Variants of an Antibody Fv Against the Ribonuclease P Protein Component

Target, ribonuclease P protein component from Halorhodospira: MSADERFPRGARLLRRREFEGVLRAPEWRTANRYFRVSARQNQCGRPRLGLAVPKRVLRLAIQRHRVKRIIRESFRVRQGGLPDHDFVVGVRGAVAEADNATLFSALEELWAHARGRPCDGS

Starting antibody, heavy chain (HC) and light chain (LC) variable domains, each numbered sequentially: VH: EVQLVESGAEVKKPGSSVKVSCMASGGSFRGYLYSWVRQAPGQGLEWMGGIDTGLGRANYAQKFQGRVTITADASTSTVYMELSSLRSEDTAVYYCARINWIVVDDNTVSVIDVWGQGTTVTVSS VL: QSALTQPASLSGSPGQSITISCSGSSSKDIDWDEVSWYQQHPGKAPKLIIYDVDKRPSGVSDRLSGSKSGTTASLTISGLQAEDEADYYCSSEASDGGYVFGGGTKLTVL

Everything below is computed, structures and binding outcomes alike: a model judges each interface, and nothing has been measured.

1. Problem: HC Thr108, in CDR-H3, lies against target Leu23, and its backbone hydrogen-bonds to target Arg36. The starting antibody is the baseline. What does the mutation T108Y do? Solution: Predicted binding is weaker, and the baseline stays. The model settles on no trustworthy pose, so the new contacts are unknown. Tyr is much larger than Thr, and a likely reason is that it doesn't fit in this space.

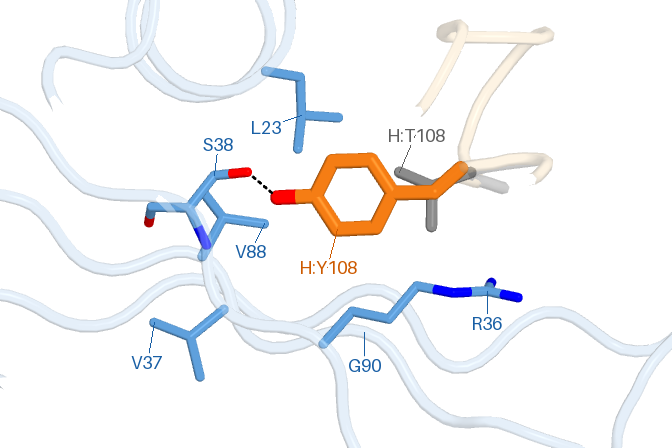
HC T108Y near target Leu23, Arg36, Val37 and Gly90, with the old side chain gray, the new one orange and the target's residues blue. Only one of the repeated predictions is pictured each time, with dashes for its possible hydrogen bonds; some don't hold up in repeat predictions, and the text doesn't count them.

2. Problem: The next residue in CDR-H3, HC Val109, has only slight contact with target Arg36 and Arg56. How does the model judge V109K? Solution: This variant is expected to be a weaker binder, so the baseline is unchanged. Again the pose can't be trusted. The chemistry suggests a reason, though: Lys brings a positive charge towards two Arg residues, which should repel it.

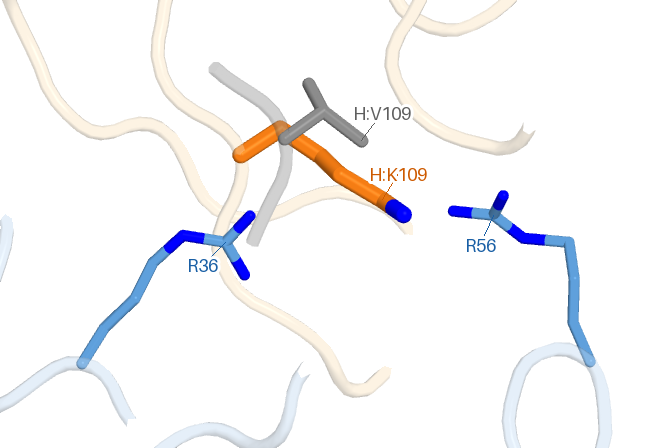
HC V109K beside target Arg36 and Arg56.

3. Problem: HC Leu55, in CDR-H2, just reaches target His113. Would a larger, aromatic side chain do more here, as in L55F? Solution: The model gives a predicted loss, and the baseline holds. Without a reliable pose, the contacts can't explain it. Phe is bulkier than Leu, so crowding is possible, but that is only a guess.

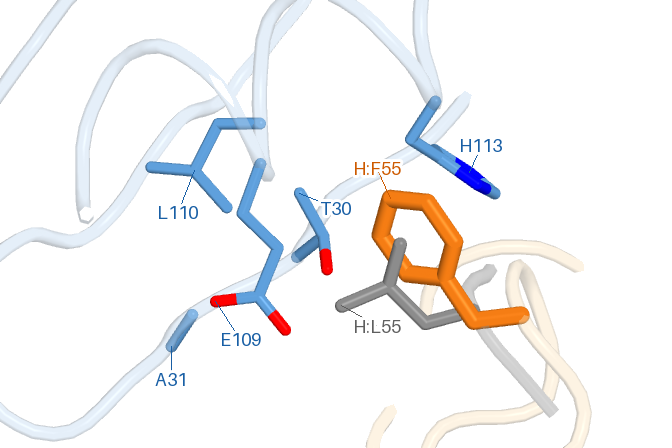
HC L55F, laid onto the earlier design's pose, near target Thr30, Ala31 and His113.

4. Problem: Two mutations now come together in CDR-H2, D52N and G54A. HC Asp52 sits at the edge of target Arg29, while the backbone of HC Gly54 hydrogen-bonds to target Arg117. What is their joint effect? Solution: Predicted binding is reduced, and the baseline remains. The pose is uncertain once more, and this variant alone can't say which mutation is responsible.

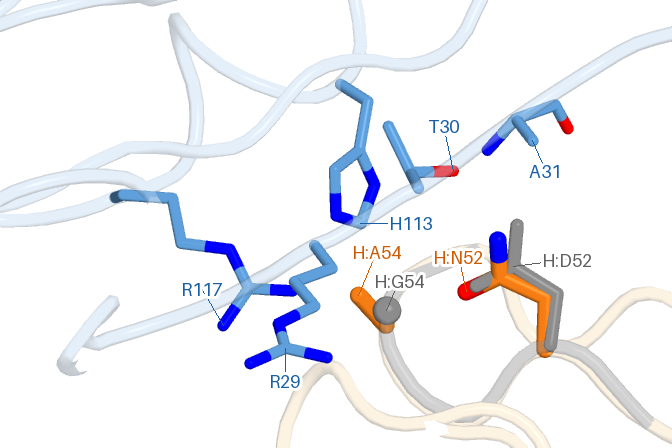
HC D52N and G54A, laid onto the earlier design's pose, near target Arg29, His113 and Arg117.

5. Problem: What if D52N is made alone, with HC Gly54 left in place? The old Asp52 has only slight contact with target Arg29. Solution: The predicted gain is large, and this variant becomes the baseline. The Asn52 side chain now hydrogen-bonds to the backbone of Arg29, a polar contact that Asp52 lacked and a likely source of the gain. Set beside the previous variant, this result points to G54A as the harmful partner, at least next to Asn52.

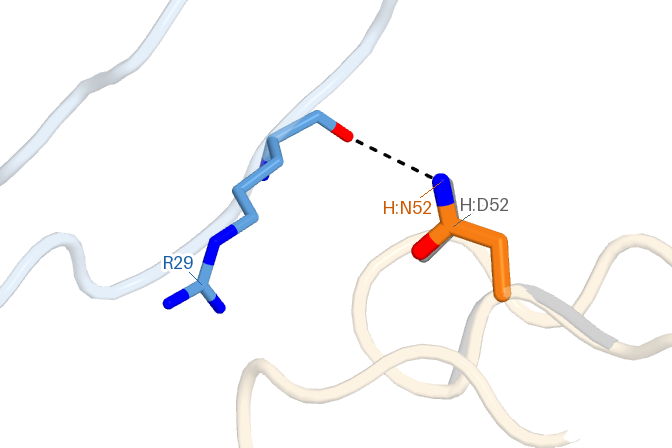
HC D52N at target Arg29, with the old binder laid onto the new pose.

6. Problem: Four HC mutations arrive at once: S28N in CDR-H1, G54S in CDR-H2, and V103L and T108V in CDR-H3. Ser28 has no steady target contact, Gly54 holds Arg117 through its backbone, Val103 lies against Leu23 and Arg24, and Thr108 holds Arg36 through its backbone. Do they help together? Solution: Yes, predicted binding is improved, and all four join the baseline. The Asn28 side chain hydrogen-bonds to the backbone of target Arg24. Ser54 keeps the Arg117 bond, adds one to the backbone of Arg29 and touches Trp28. Leu103 reaches Arg16, Phe19 and Leu23, and Val108 covers Leu23 and Gly90. More greasy contact in CDR-H3 probably contributes, but no single mutation can take the credit.

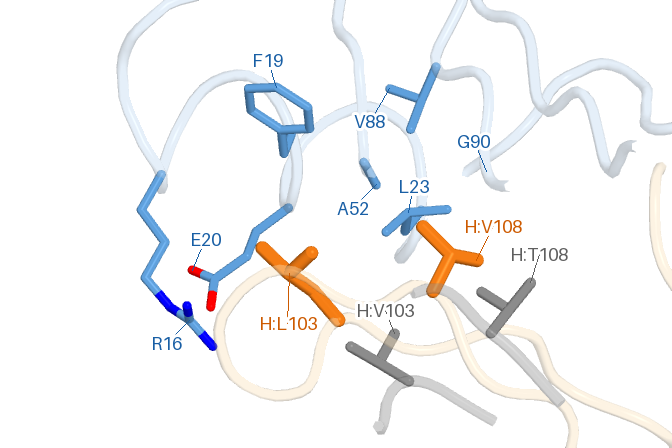
HC V103L and T108V near target Arg16, Phe19, Leu23 and Gly90.

7. Problem: HC Ser54 touches target Trp28 and hydrogen-bonds to Arg29 and Arg117, and LC Asp29, in CDR-L1, grazes target Arg33. Is an acid better at the first position and a neutral amide at the second, as in HC S54D with LC D29N? Solution: The variant is expected to be a weaker binder, and the baseline stands. Asp54 does form a salt bridge with Arg117 and a hydrogen bond to His113, but the bond to the Arg29 backbone is gone, and LC Asn29 has no steady contact. The new salt bridge evidently doesn't make up for the other changes, whichever matters most.

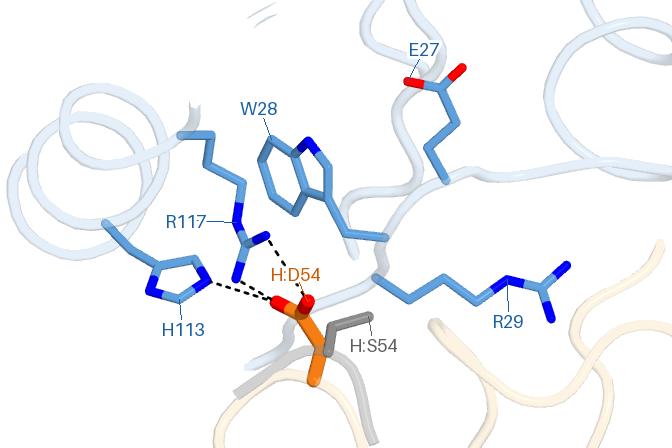
HC S54D near target Trp28, Arg29, His113 and Arg117.

8. Problem: Now HC Ser54 becomes aromatic, S54Y, while HC Asp106 in CDR-H3, which rests against target Pro54, becomes greasy, D106L. What follows? Solution: Predicted binding falls, and the baseline is kept. Tyr54 lies against Glu27 and Trp28 but loses the hydrogen bonds to Arg29 and Arg117. Leu106 has only loose contact around Pro54, and neighboring HC Asp105 loses its backbone bond to Arg16. Lost polar contacts are a plausible cause, though the two mutations can't be separated.

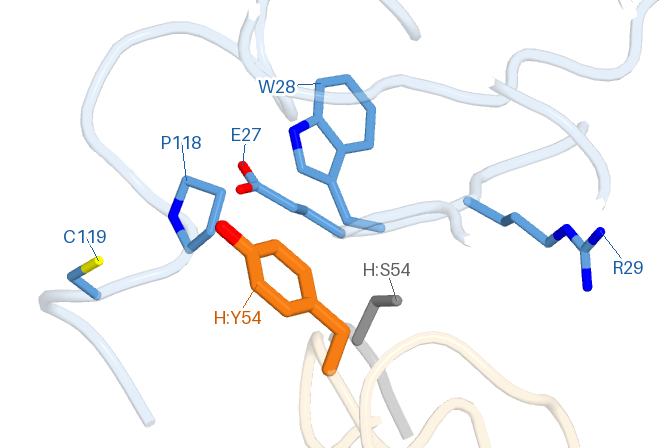
HC S54Y near target Glu27, Trp28 and Arg29.

9. Problem: HC Tyr32, in CDR-H1, hydrogen-bonds to the backbone of target Arg24 and lies against Pro26. Can Arg do the same work, as in Y32R? Solution: Predicted binding is unchanged, so the mutation isn't carried forward. Arg32 keeps the bond to Arg24 but gives up Pro26 and comes close to Arg29, a like charge. HC Leu33 now touches Arg29, so gains and losses may simply cancel.

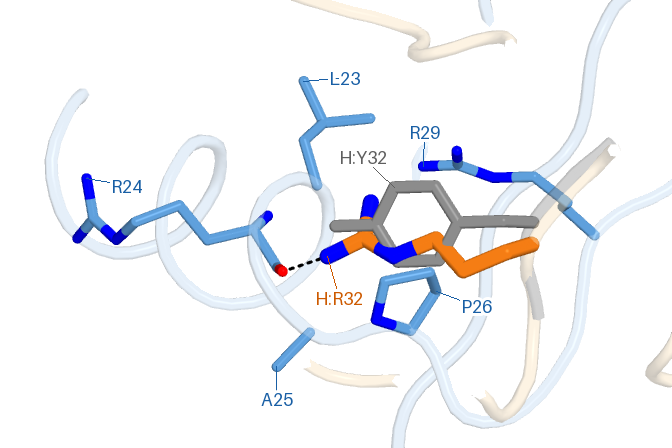
HC Y32R near target Arg24, Pro26 and Arg29.

10. Problem: HC Ile99, in CDR-H3, has no steady target contact, whereas LC Ser95, in CDR-L3, lies against target Arg33 and holds Arg92 through its backbone. What happens with HC I99N and LC S95G? Solution: The result is a predicted loss, and the baseline doesn't move. Asn99 only grazes Arg29, while Gly95 keeps just loose contact with Asn32, Arg33 and Arg92. Gly has no side chain to cover Arg33, which may matter, but the pair leaves the cause open.

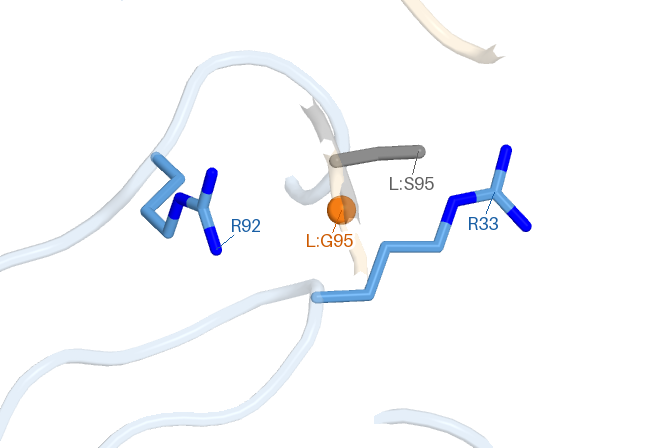
LC S95G beside target Arg33 and Arg92.

11. Problem: HC position 32 returns, this time as Y32Q, together with LC A94L in CDR-L3. Tyr32 still holds the Arg24 backbone and Pro26, and the backbone of LC Ala94 hydrogen-bonds to target Arg92. Better or worse? Solution: Predicted binding is stronger, and both mutations enter the baseline. Yet the contacts don't explain why. Gln32 only skims Pro26 and Arg29, and Leu94 keeps the same backbone bond. HC Leu33 touches Arg29, but it did so with Arg32 too, without any gain.

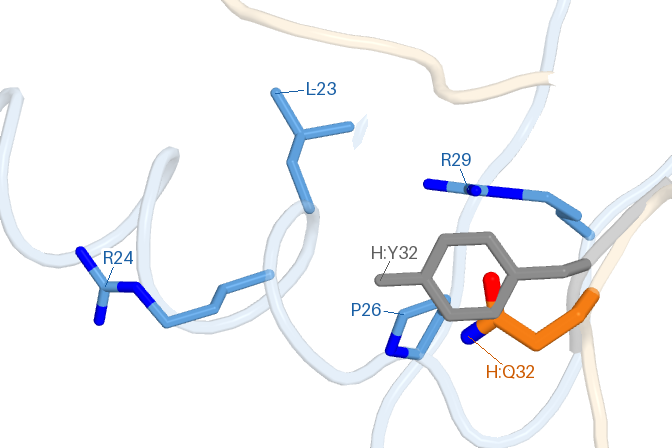
HC Y32Q near target Arg24, Pro26 and Arg29.

12. Problem: HC Ile102, in CDR-H3, makes slight contact with target Leu23. Does it matter if this side chain turns polar, as in I102N? Solution: It seems to, since the variant is expected to be a weaker binder and the baseline stays. Asn102 has the same slight contact, and the backbone of HC Gly31 even gains a bond to Arg29. Replacing a greasy side chain with a polar one near Leu23 is the likely cost.

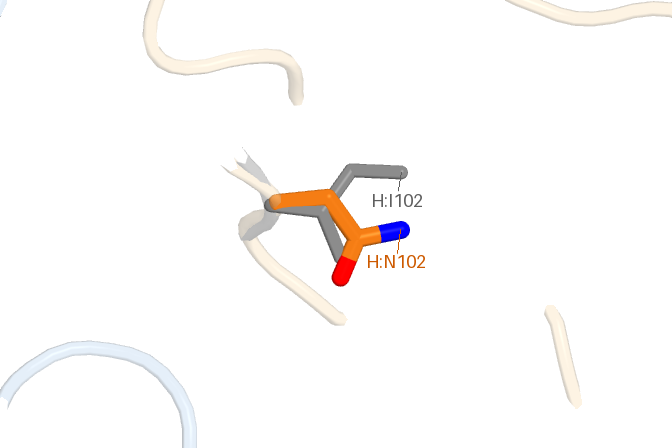
HC I102N, with no target residue close enough to be drawn.

13. Problem: HC Leu103, in CDR-H3, lies against target Arg16 and Phe19, and its backbone hydrogen-bonds to Arg16. What does L103Q change? Solution: Predicted binding is reduced, and the baseline is retained. Gln103 still touches Phe19 but loses both contacts with Arg16. HC Asp105 also loses its bond to Arg16, and LC Asp31 its bond to the backbone of Gly93. A polar side chain probably suits greasy Phe19 less well than Leu does.

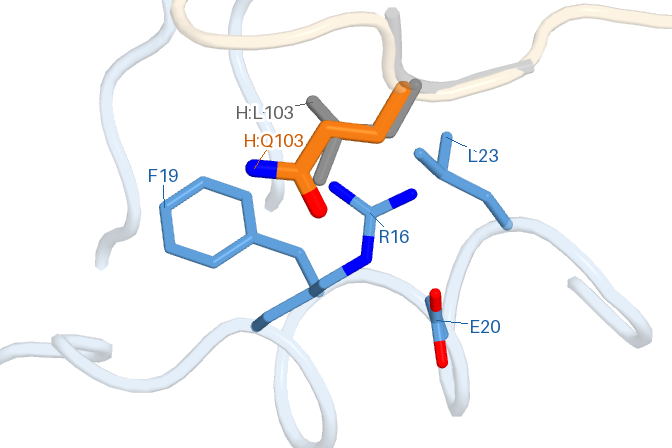
HC L103Q near target Arg16, Phe19 and Leu23.

14. Problem: What if HC position 103 stays greasy but changes shape, L103I, while HC Arg30 in CDR-H1, which grazes target Pro26 and Glu27, becomes Thr, R30T? Solution: The model again predicts weaker binding, and the baseline is untouched. Ile103 keeps the backbone bond to Arg16 and lies against Phe19 and Leu23, but no longer against Arg16. Thr30 has the same slight contacts as Arg30, without the positive charge near Glu27. Either mutation could be to blame.

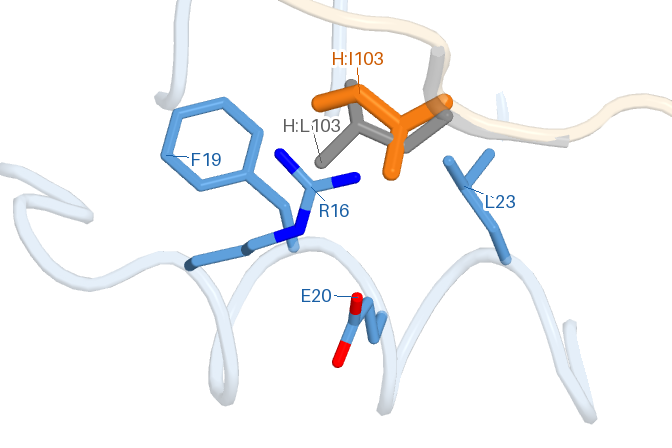
HC L103I near target Arg16, Phe19 and Leu23.

15. Problem: HC Leu33, in CDR-H1, lies against target Arg29, and the side chain of LC Asp31, in CDR-L1, hydrogen-bonds to the backbone of target Gly93. How does the pair HC L33P and LC D31N fare? Solution: There is a predicted loss, and the baseline stays. Pro33 still covers Arg29, but LC Asn31 has no steady contact. The lost Gly93 bond is a reasonable suspect, though Pro, which is rigid, isn't cleared.

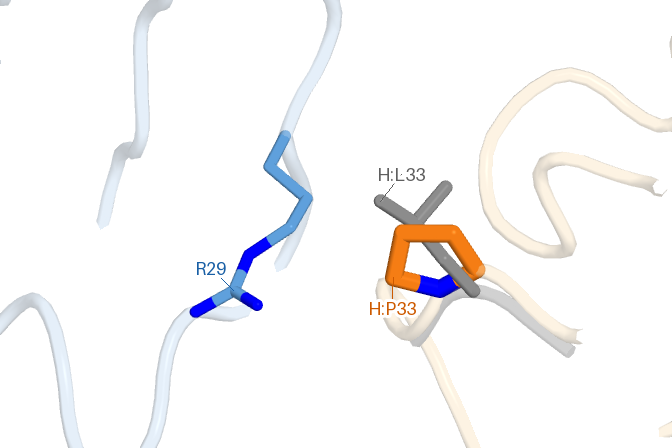
HC L33P at target Arg29.

16. Problem: HC Leu33 now becomes acidic, L33D, and LC Lys55, in CDR-L2, which sits near the like charge of target Arg56, becomes neutral, K55N. What should we expect? Solution: Predicted binding is improved, and both mutations join the baseline. HC Asp33 forms a salt bridge with Arg29, and LC Asn55 has no steady contact. Both mutations suit a positively charged surface, one by adding attraction and the other by removing repulsion, but their shares are unknown.

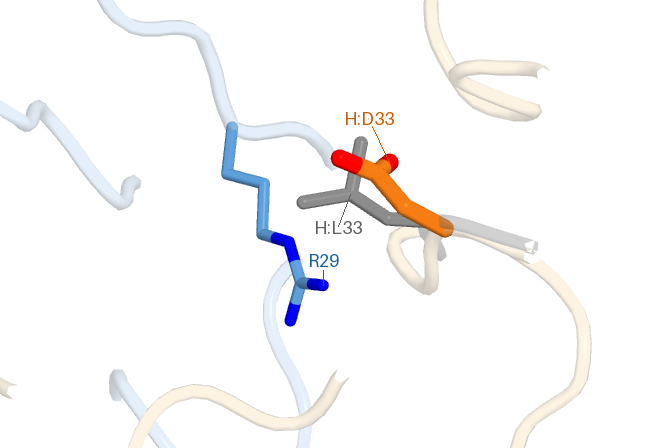
HC L33D at target Arg29.

This last variant is the overall best, with a large predicted gain over the starting antibody. Its HC carries S28N, Y32Q, L33D, D52N, G54S, V103L and T108V, and its LC carries K55N and A94L.

Final antibody, HC and LC: VH: EVQLVESGAEVKKPGSSVKVSCMASGGNFRGQDYSWVRQAPGQGLEWMGGINTSLGRANYAQKFQGRVTITADASTSTVYMELSSLRSEDTAVYYCARINWILVDDNVVSVIDVWGQGTTVTVSS VL: QSALTQPASLSGSPGQSITISCSGSSSKDIDWDEVSWYQQHPGKAPKLIIYDVDNRPSGVSDRLSGSKSGTTASLTISGLQAEDEADYYCSSELSDGGYVFGGGTKLTVL

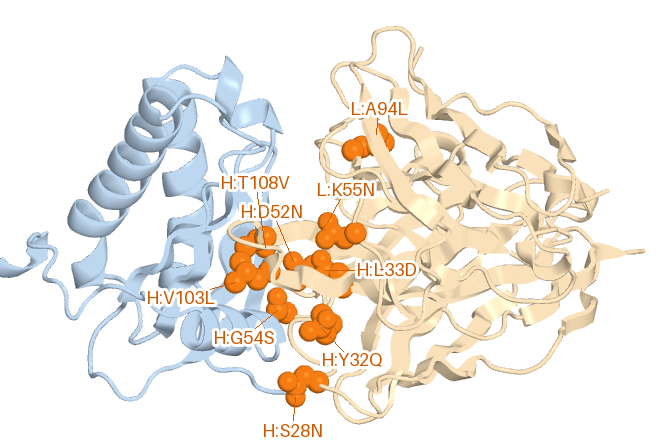
The whole final complex, with the target pale blue, the binder pale orange and the side chains that differ from the start as orange spheres.

What this target wants from a binder

The target's face is rich in Arg, with a greasy patch around Phe19 and Leu23, and the predictions favor a binder that answers both. At Arg29, they favor small polar or acidic side chains from the HC: Asn52, the clearest single gain, and probably Asp33 and Ser54. Position 54 is sensitive. Ala appears harmful there, and Asp and Tyr each came with a loss, though alongside other mutations.

In CDR-H3, the predictions favor greasy side chains of the right size. Leu suits position 103, where Gln is worse and Ile is doubtful; Ile suits 102 better than Asn; and Val is accepted at 108, where Tyr did badly in the starting antibody. HC Trp101, never varied, spans Arg29 to Ser38.

On the LC, Glu34, Asp52, Asp54 and Glu93 pair with Arg36, Arg56 and Arg92, and are best kept. Asp31 probably is too.

What to avoid is added positive charge near the Arg residues, as with Lys109, and extra bulk at HC 55 and 108. Nor is a new salt bridge enough by itself: Asp54 made one, and its variant was still predicted to be weaker.